Designing an antibody Fv against an Hpt domain protein

The starting design is an antibody Fv modelled against a helical face of an Hpt domain protein from Phycisphaeraceae. All structures and changes in binding described here come from computation, not measurement.

Target sequence: MSQVPEPLLSEFADDPDMRELVEMFVEELPGRVSSIEAALAEGLLEDLARLSHQLKGAAGGYGFMPITDAAREVEALAKSGAELDALRGEVDALLGLCRRAQA

Starting design: VH: QVQLVQSGAEVAKPGTSVKLSCKASGYTFTLYAIQWVKQRPGQGLEWIGTIFLIYDITGYAQKFQGKATLTADKSSKTVYMHLSSLASEDSAVYYCARYLWFDPPIEDYWGQGTSVTVSS VL: DIVMTQSHLSMSTSLGDPVSITCKASQDIDFDLAWYQQKPGQSPRRLIYSAADRDIGVPDRFTGSGAGTDFTFTISSVQAEDLAVYYCQQYDGLARTFGGGTKLEIK

Folding the sequences together gives this model.
């Protein structure tokens, strides 16, 4: 089986009016990824919940619902005070989707 | 350079109406929402309502339902606010401001404000 | 409509001192809160969004915290240019209501 996942494209990939915004979001994703990684590494659950909450809303608007769904799970776990191992698993899934995103 | 340029000061008699404008430039007009905010002299900011240009949907604060009406002309990239049945409490500065509703942190841009004075 | 309450209409402080301004929402708004600064004769300027994120170009002395219904805006070391009125604004859902504002005065 291939270990190279397909690129994740926006629902708006074919919308020329949305292209500029989708490109901007994808360009900003590495920064959001870094912030979420840092919050997890430092055990800052409130920050992790807040950053995931923000990403959940943004990703849906830019047409990346898989990221929204994954961010929703991370937000819920961070708010509930879940064990770091479970939280890390969901964060890894979220960040994996973010790294696949293309404009 | 995103800009929101608002129409000039208005003086109106009680019971009449005025139509204020907010002309946008420097960005893709239809992808952003425009909110309107009222500020009476020496008082705080009040959200009036928002027009969502991509969906042609408007939403208003309960206090301004029936008082304010938001419309847009996409060809001139201009949003309008119509204020009806003017009274002294409508004397205020009115601001328009752009935001991206699903990603509110995206760049905060405000117009310069329009003064409305309702005098007998 | 969600009501946002800032319990202090004004606060006086000295240059270099910290100050904190509070804001309470009438219902849970998660992290969907912004802080605005308005200097005399100017349009409002957003300083903080998402409860704790600084806007681009906003100095580090401005911070925000809180979640749910209770939020705090702090200036760690007040400077002369911070003379302004500060407003919280919720943006949970489509409505975007403001608090009543807190005027910061410099002694």
């Amino acid at each position: 089986m291939s270990q190279v996942p397909e690129p994740l494209l926006s629902e708006f990939a074919d919308d020329p009016d949305m292209r500029e915004l989708v490109e901007m979001f994808v360009e900003e994703l590495p920064g959001r990824v870094s912030s979420i990684e840092a919050a997890l590494a430092e055990g800052l659950l409130e920050d992790l919940a807040r950053l995931s909450h923000q990403l959940k809303g943004a990703a849906g608007g830019y047409g990346f619902m898989p990221i929204t769904d994954a961010a929703r799970e991370v937000e819920a776990l961070a708010k509930s005070g879940a064990e770091l191992d479970a939280l890390r698993g969901e964060v890894d899934a979220l960040l994996g989707l973010c790294r696949r995103a293309q404009a | 350079q995103v800009q929101l340029v608002q129409s000039g000061a208005e003086v109106a008699k009680p019971g009449t109406s005025v139509k204020l404008s907010c002309k946008a430039s420097g960005y893709t007009f239809t992808l952003y929402a425009i909110q309107w905010v009222k500020q009476r002299p020496g008082q705080g900011l009040e959200w009036i309502g928002t027009i969502f240009l991509i969906y042609d949907i408007t939403g208003y604060a309960q206090k301004f339902q029936g008082k304010a009406t938001l419309t847009a002309d996409k060809s001139s990239k201009t949003v309008y606010m119509h204020l009806s049945s003017l009274a002294s409490e409508d004397s205020a500065v009115y601001y328009c401001a752009r935001y991206l509703w699903f990603d509110p942190p995206i760049e905060d841009y405000w117009g310069q404000g329009t003064s409305v004075t309702v005098s007998s | 409509d969600i009501v946002m309450t800032q319990s202090h209409l004004s606060m006086s402080t000295s240059l270099g001192d910290p100050v904190s301004i509070t804001c309470k929402a009438s219902q849970d708004i998660d992290f969907d809160l912004a802080w605005y600064q308005q200097k005399p004769g100017q349009s409002p300027r957003r300083l903080i969004y998402s409860a704790a994120d600084r806007d681009i170009g906003v100095p580090d002395r401005f911070t925000g915290s809180g979640a749910g219904t209770d939020f705090t805006f702090t200036i760690s070391s007040v400077q002369a240019e911070d003379l302004a009125v500060y407003y919280c604004q919720q943006y949970d859902g489509l409505a975007r209501t403001f608090g009543g504002g807190t005027k910061l005065e410099i002694k």

Residues are numbered sequentially along each chain, not by an antibody scheme. Heavy-chain Leu31, Tyr32, Leu100 and Ile106 cover a largely nonpolar patch around target Met18, Leu21 and Met24. In the CDR-H3 loop, heavy-chain Phe102 lies against target Gly61 and Tyr62, while heavy-chain Asp103 forms a salt bridge with target Arg32 and a hydrogen bond with target Tyr62.

Light-chain Phe31 rests on target Glu46, Ala49, Arg50 and His53. Around it, light-chain Asp30, Asp32 and Asp53 pair with target Lys79, His53 and Arg50, respectively. Each mutant is made from the running best and compared with it, beginning with this design.

1. What happens with heavy-chain Pro105 to Thr and light-chain Phe31 to Lys? Result: Predicted binding is greatly reduced. The proline only grazes target Gln54, whereas the phenylalanine has a broad footprint. The mutant cannot be placed reliably, so its contacts are unknown, but trading a ring for a positive charge beside target Arg50 is a plausible cost.

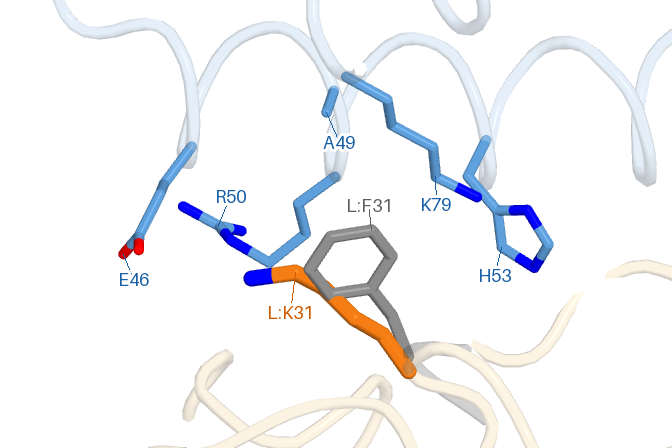
Light-chain Phe31 to Lys near target Glu46, Ala49, Arg50 and His53, with the old side chain gray, the new one orange and target residues blue. Only one of the repeated predictions is pictured each time, with dashes for its possible hydrogen bonds; a bond that most other predictions lack is treated as absent in the text.

2. What about light-chain Phe31 to Leu with light-chain Tyr49 to Lys? Result: This mutant comes out far behind in the prediction, again with no dependable placement. Leucine stays nonpolar but lacks the flat face that lay against target Arg50 and His53. The framework tyrosine only brushes target Gln54, though a lysine there could disturb the neighbouring loops.

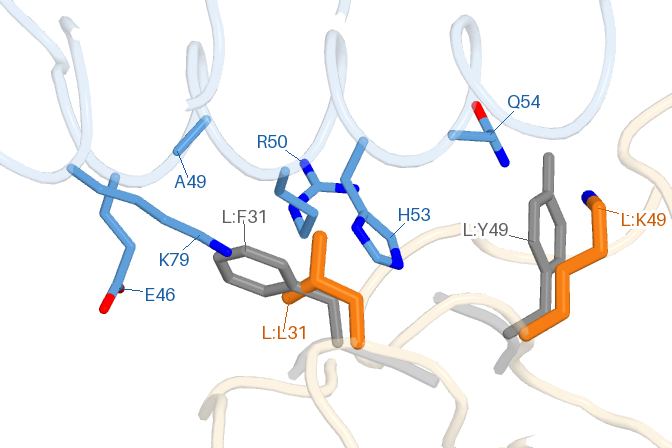
Light-chain Phe31 to Leu and Tyr49 to Lys, overlaid on the earlier design's pose, near target Arg50, His53 and Gln54.

3. How do heavy-chain Tyr32 to Val and Phe102 to Ser fare? Result: Predicted binding is reduced. Valine loses the tyrosine's contact with target Leu21, and serine only skims target Gly57, Ala58 and Tyr62. The antibody shifts, finding other contacts but breaking the salt bridge from heavy-chain Asp103 to target Arg32. One or both rings may help hold the heavy chain in position.

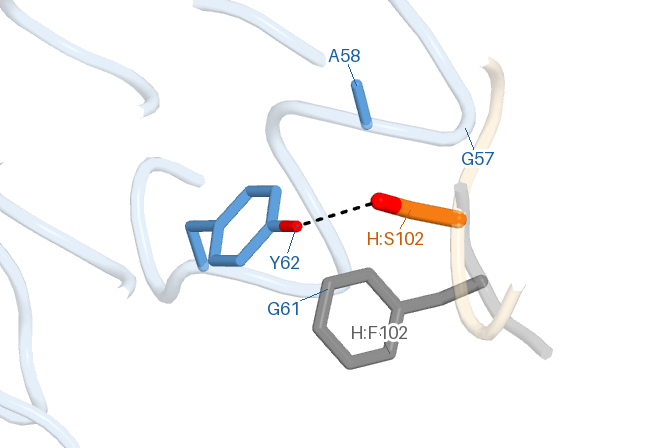
Heavy-chain Phe102 to Ser beside target Gly57, Ala58, Gly61 and Tyr62.

4. What follows from heavy-chain Tyr32 to Phe and light-chain Asp30 to Ser? Result: The pair comes out ahead in the prediction and becomes the running best. The aspartate bridged to target Lys79 but also sat near the negative target Glu75. Serine hydrogen-bonds to target His53 and Lys79, probably escaping that repulsion, and light-chain Ser50 gains a hydrogen bond to target Gln54. The new phenylalanine has no lasting contact here, so its share is unclear.

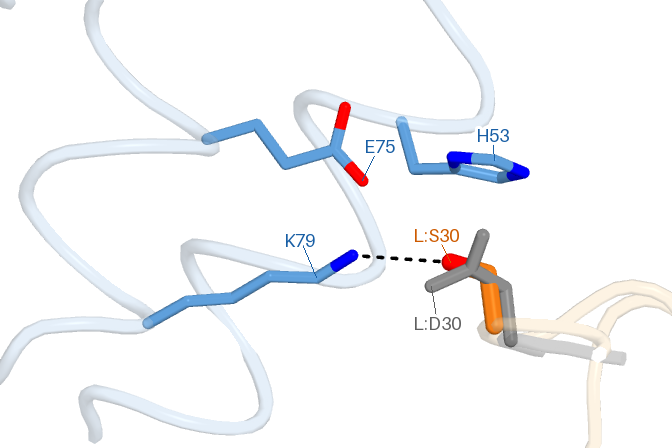
Light-chain Asp30 to Ser with target His53, Glu75 and Lys79.

5. What is the effect of light-chain Asp32 to Asn and Asp53 to Glu? Result: Predicted binding is sharply reduced. Asparagine keeps the hydrogen bond to target His53 but no longer lies closely against it. Glutamate keeps the salt bridge to target Arg50 and touches target Gln54 without the former hydrogen bond. These modest changes hardly explain so large a drop, though exact charge and reach may matter here.

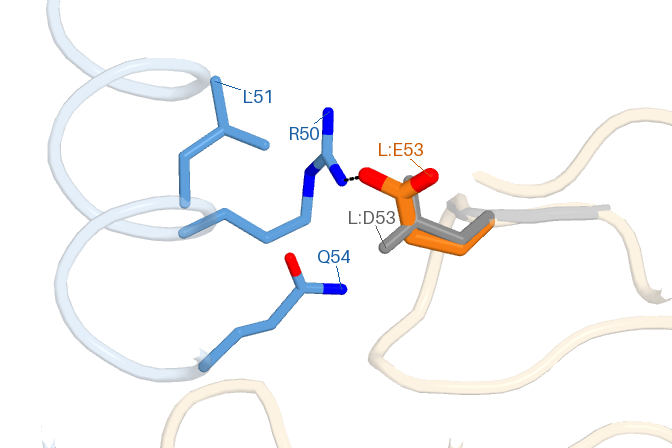
Light-chain Asp53 to Glu with target Arg50, Leu51 and Gln54.

6. How does heavy-chain Leu100 to Phe with light-chain Asp32 to Glu compare? Result: It falls far behind in the prediction. Phenylalanine meets target Tyr62 as leucine did, and glutamate keeps the hydrogen bond to target His53 but loses the snug fit. Heavy-chain Asp103 also loses its hold on target Ala58 and Tyr62, suggesting that added bulk at either site displaces CDR-H3.

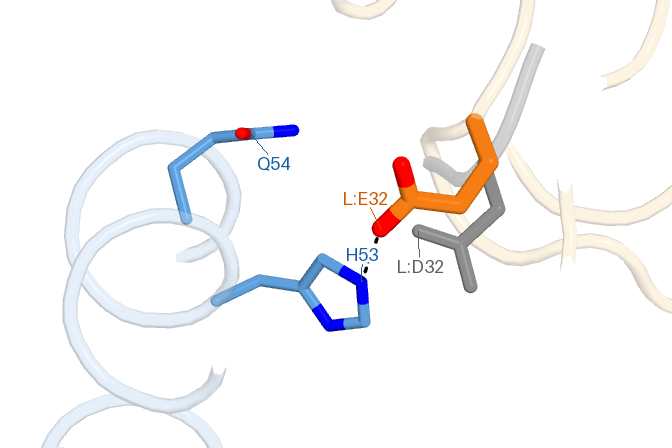
Light-chain Asp32 to Glu beside target His53 and Gln54.

7. What comes of heavy-chain Asp103 to Trp and Pro105 to Asn, plus light-chain Ala52 to Trp? Result: Predicted binding is reduced. Heavy-chain Trp103 spreads onto target Phe25, Glu28 and Leu55 but gives up the salt bridge to target Arg32 and the hydrogen bond to target Tyr62. The asparagine bonds to target Arg32 in place of proline's contact with target Gln54, and light-chain Trp52 reaches beyond target Arg50 to Glu46 and Asp47. The wider coverage may not repay the lost polar pairings.

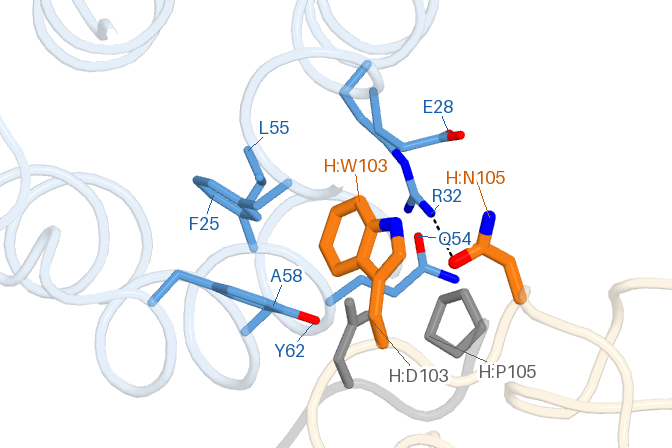
Heavy-chain Asp103 to Trp and Pro105 to Asn among target Phe25, Glu28, Arg32, Gln54 and Tyr62.

8. What if heavy-chain Phe102 and light-chain Phe31 both go to Tyr? Result: The prediction puts this mutant far behind. Heavy-chain Tyr102 stays on target Gly61 and Tyr62 but lacks the running best's backbone hydrogen bond to target Ala58. Light-chain Tyr31 keeps the ring's contacts, hydrogen-bonds to target Glu46 and reaches target Lys79. The contacts leave the size of the loss unexplained.

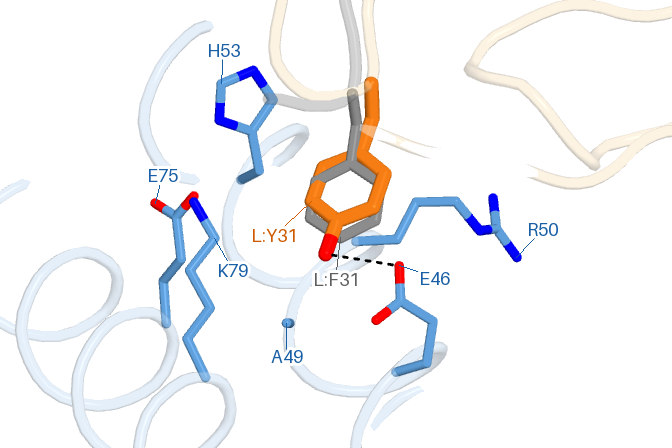
Light-chain Phe31 to Tyr with target Glu46, Arg50, His53 and Lys79.

9. How does heavy-chain Phe102 to Tyr do alongside light-chain Ser30 to Asp? Result: Predicted binding is reduced. The tyrosine lies against target Ala58, Gly61 and Tyr62, again without the backbone hydrogen bond. Aspartate exchanges serine's hydrogen bonds for a salt bridge to target Lys79 and renewed proximity to target Glu75. Repulsion there would fit mutant 4, although neither replacement is isolated.

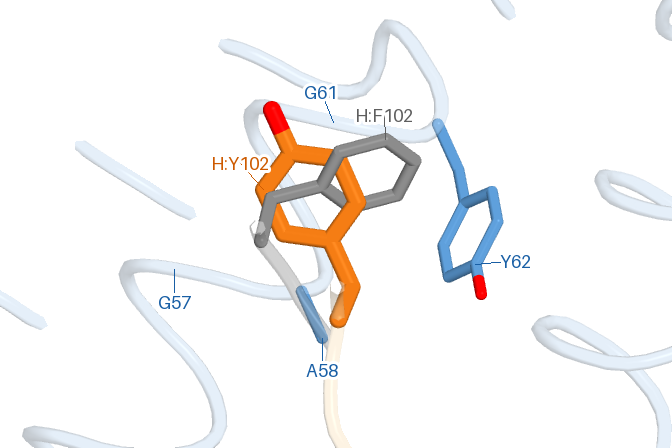
Heavy-chain Phe102 to Tyr beside target Gly57, Ala58, Gly61 and Tyr62.

10. What about heavy-chain Asp103 to Asn with light-chain Phe31 to Val and Ala52 to Ile? Result: Predicted binding is greatly reduced, and no trustworthy arrangement of the complex emerges. The replacements remove the charge paired with target Arg32 and put branched side chains where a ring and a methyl group met target Arg50. Any of these could contribute.

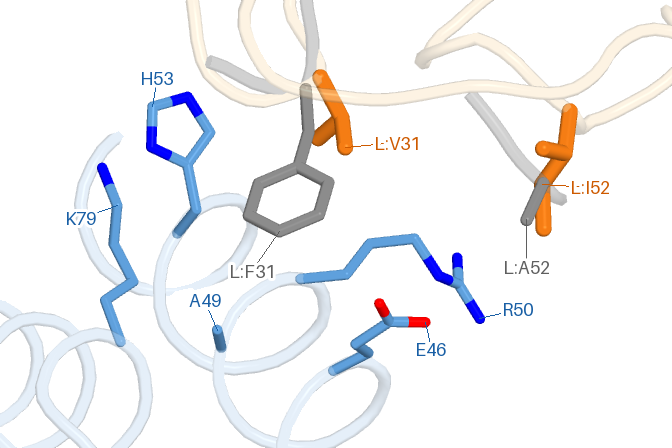
Light-chain Phe31 to Val and Ala52 to Ile near target Glu46, Ala49, Arg50 and His53.

11. What do heavy-chain Pro105 to Ala and light-chain Arg96 to Tyr bring? Result: Predicted binding is improved, and both are carried forward. Alanine leaves the proline's contact with target Gln54 and just grazes target Arg32, while light-chain Asp53 loses its hydrogen bond to target Gln54. Neither residue at light-chain position 96 steadily touches the target. The contacts do not explain the gain, which may reflect loop shape.

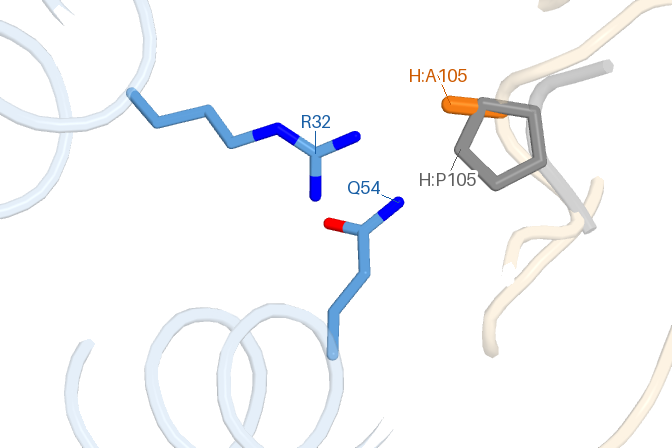
Heavy-chain Pro105 to Ala with target Arg32 and Gln54.

12. How do light-chain Ser30 to Tyr and Phe31 to His fare? Result: They come out far behind in the prediction. Tyrosine loses serine's hydrogen bond to target Lys79, and histidine retains only target Arg50 from the phenylalanine's footprint. A smaller, more polar ring with a bulky neighbour seems to fit this helix poorly.

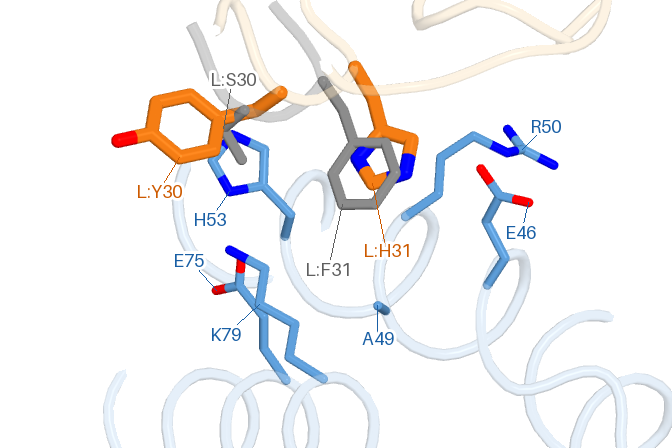
Light-chain Ser30 to Tyr and Phe31 to His near target Arg50, His53 and Lys79.

13. What happens with heavy-chain Ala105 to Glu, plus light-chain Asp92 to Gly and Tyr96 to Arg? Result: Predicted binding is about unchanged, and the running best stands. Glutamate turns a glancing contact with target Arg32 into a salt bridge but approaches target Glu28, so attraction and repulsion may cancel. Neither light-chain position has a stable target contact before or after.

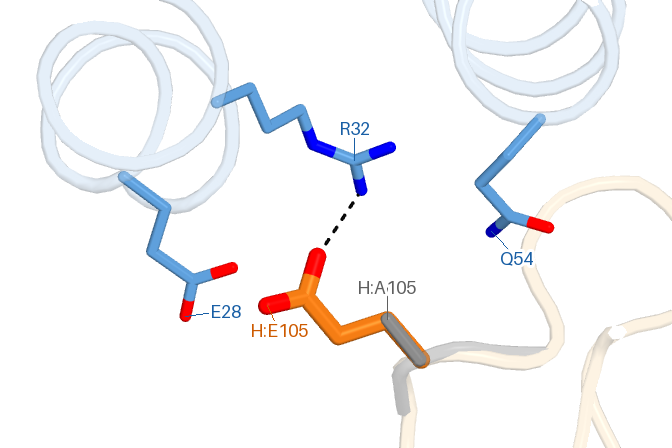
Heavy-chain Ala105 to Glu with target Glu28, Arg32 and Gln54.

14. What is the effect of heavy-chain Phe52 to Tyr, Phe102 to Tyr and Glu107 to Lys? Result: This mutant comes out ahead in the prediction and becomes the running best. Heavy-chain Tyr102 preserves both the ring's contacts and the backbone hydrogen bond to target Ala58, and heavy-chain Leu100 regains contact with target Tyr62. The other two positions make no consistent contact and may act indirectly. Since the same Tyr102 appears in mutants 8 and 9, its value may depend on its surroundings.

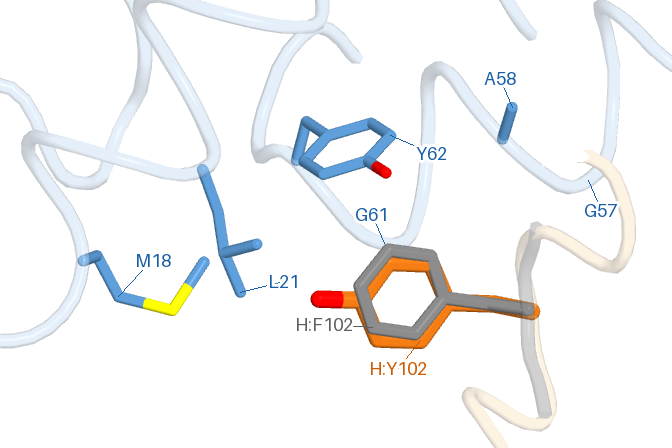
Heavy-chain Phe102 to Tyr among target Met18, Leu21, Ala58, Gly61 and Tyr62.

15. What follows from heavy-chain Tyr102 to Thr and light-chain Ala51 to Tyr? Result: Predicted binding is steeply reduced. Threonine keeps the backbone hydrogen bond but loses target Tyr62. The new tyrosine engages target Glu46 and Arg50, where alanine only brushed the latter, while light-chain Phe31 loses target Glu46 and light-chain Ala52 loses target Arg50. Both the missing ring and crowding are plausible causes.

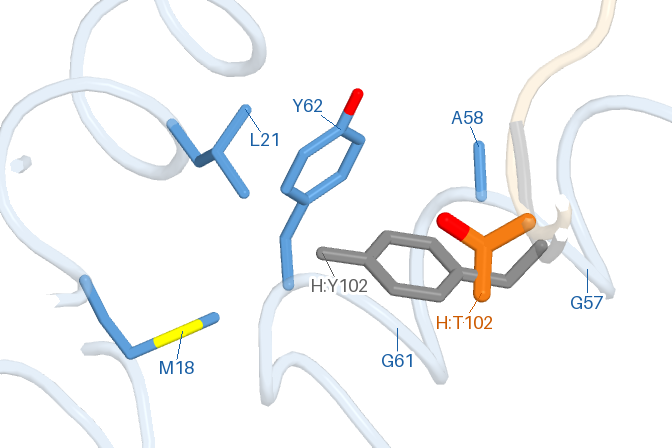
Heavy-chain Tyr102 to Thr among target Met18, Leu21, Ala58, Gly61 and Tyr62.

16. How do heavy-chain Asp103 to Asn and Pro104 to Ala compare? Result: The pair comes out behind in the prediction. Asparagine hydrogen-bonds to target Arg32 and Tyr62 but cannot form the salt bridge. Alanine loses proline's faint contact with target Gln54, and heavy-chain Leu100 slips off target Tyr62. The lost charge, a looser loop or both may be responsible.

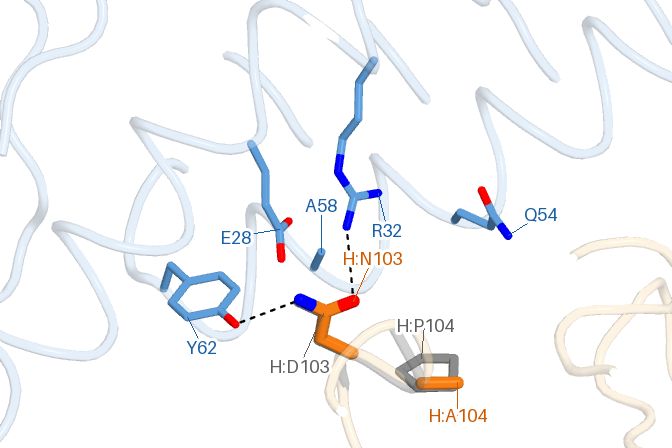
Heavy-chain Asp103 to Asn and Pro104 to Ala with target Glu28, Arg32, Gln54 and Tyr62.

17. What comes of heavy-chain Ile106 to Val and light-chain Ala52 to Glu? Result: Predicted binding is essentially unchanged, so neither is kept. Valine still reaches target Met24. Glutamate adds a salt bridge to the existing contact with target Arg50, but nearby target Glu46 and Asp47 probably offset it.

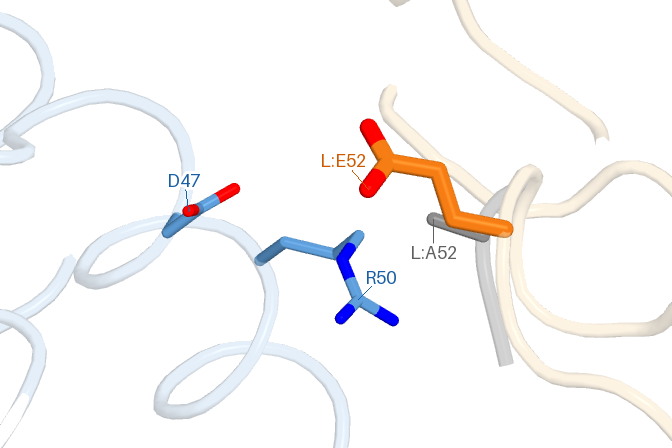
Light-chain Ala52 to Glu beside target Asp47 and Arg50.

The overall best is mutant 14, which comes out far ahead of the start in the prediction and has a confidently modelled interface. It carries heavy-chain Tyr32 to Phe, Phe52 to Tyr, Phe102 to Tyr, Pro105 to Ala and Glu107 to Lys, with light-chain Asp30 to Ser and Arg96 to Tyr.

Final design: VH: QVQLVQSGAEVAKPGTSVKLSCKASGYTFTLFAIQWVKQRPGQGLEWIGTIYLIYDITGYAQKFQGKATLTADKSSKTVYMHLSSLASEDSAVYYCARYLWYDPAIKDYWGQGTSVTVSS VL: DIVMTQSHLSMSTSLGDPVSITCKASQDISFDLAWYQQKPGQSPRRLIYSAADRDIGVPDRFTGSGAGTDFTFTISSVQAEDLAVYYCQQYDGLAYTFGGGTKLEIK

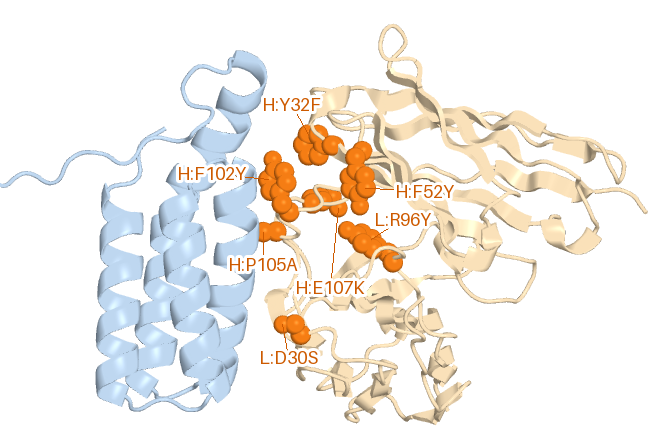
The whole final complex, with the target pale blue, the binder pale orange and side chains that differ from the start as orange spheres.

What does this target want from a binder? Replacements always came in groups, so single-position preferences are inferences. On the heavy chain, the predictions favor Phe or Tyr at position 102 against target Gly61 and Tyr62, with its backbone bonded to target Ala58, and Asp at 103 to pair with target Arg32 and Tyr62. Nonpolar heavy-chain residues at 31, 32, 100 and 106 cover target Met18, Leu21, Met24 and Tyr62.

On the light chain, they favor Phe at position 31, since every mutant replacing it falls far behind. Around it they favor a small, neutral Ser at 30 and short acidic Asp side chains at 32 and 53, facing target His53 and Arg50.

The predictions argue against removing the central rings or adding bulk at light-chain positions 51 and 52, even when that adds contacts. They also show little return from a new salt bridge that brings an acidic side chain close to target Glu28, Glu46, Asp47 or Glu75.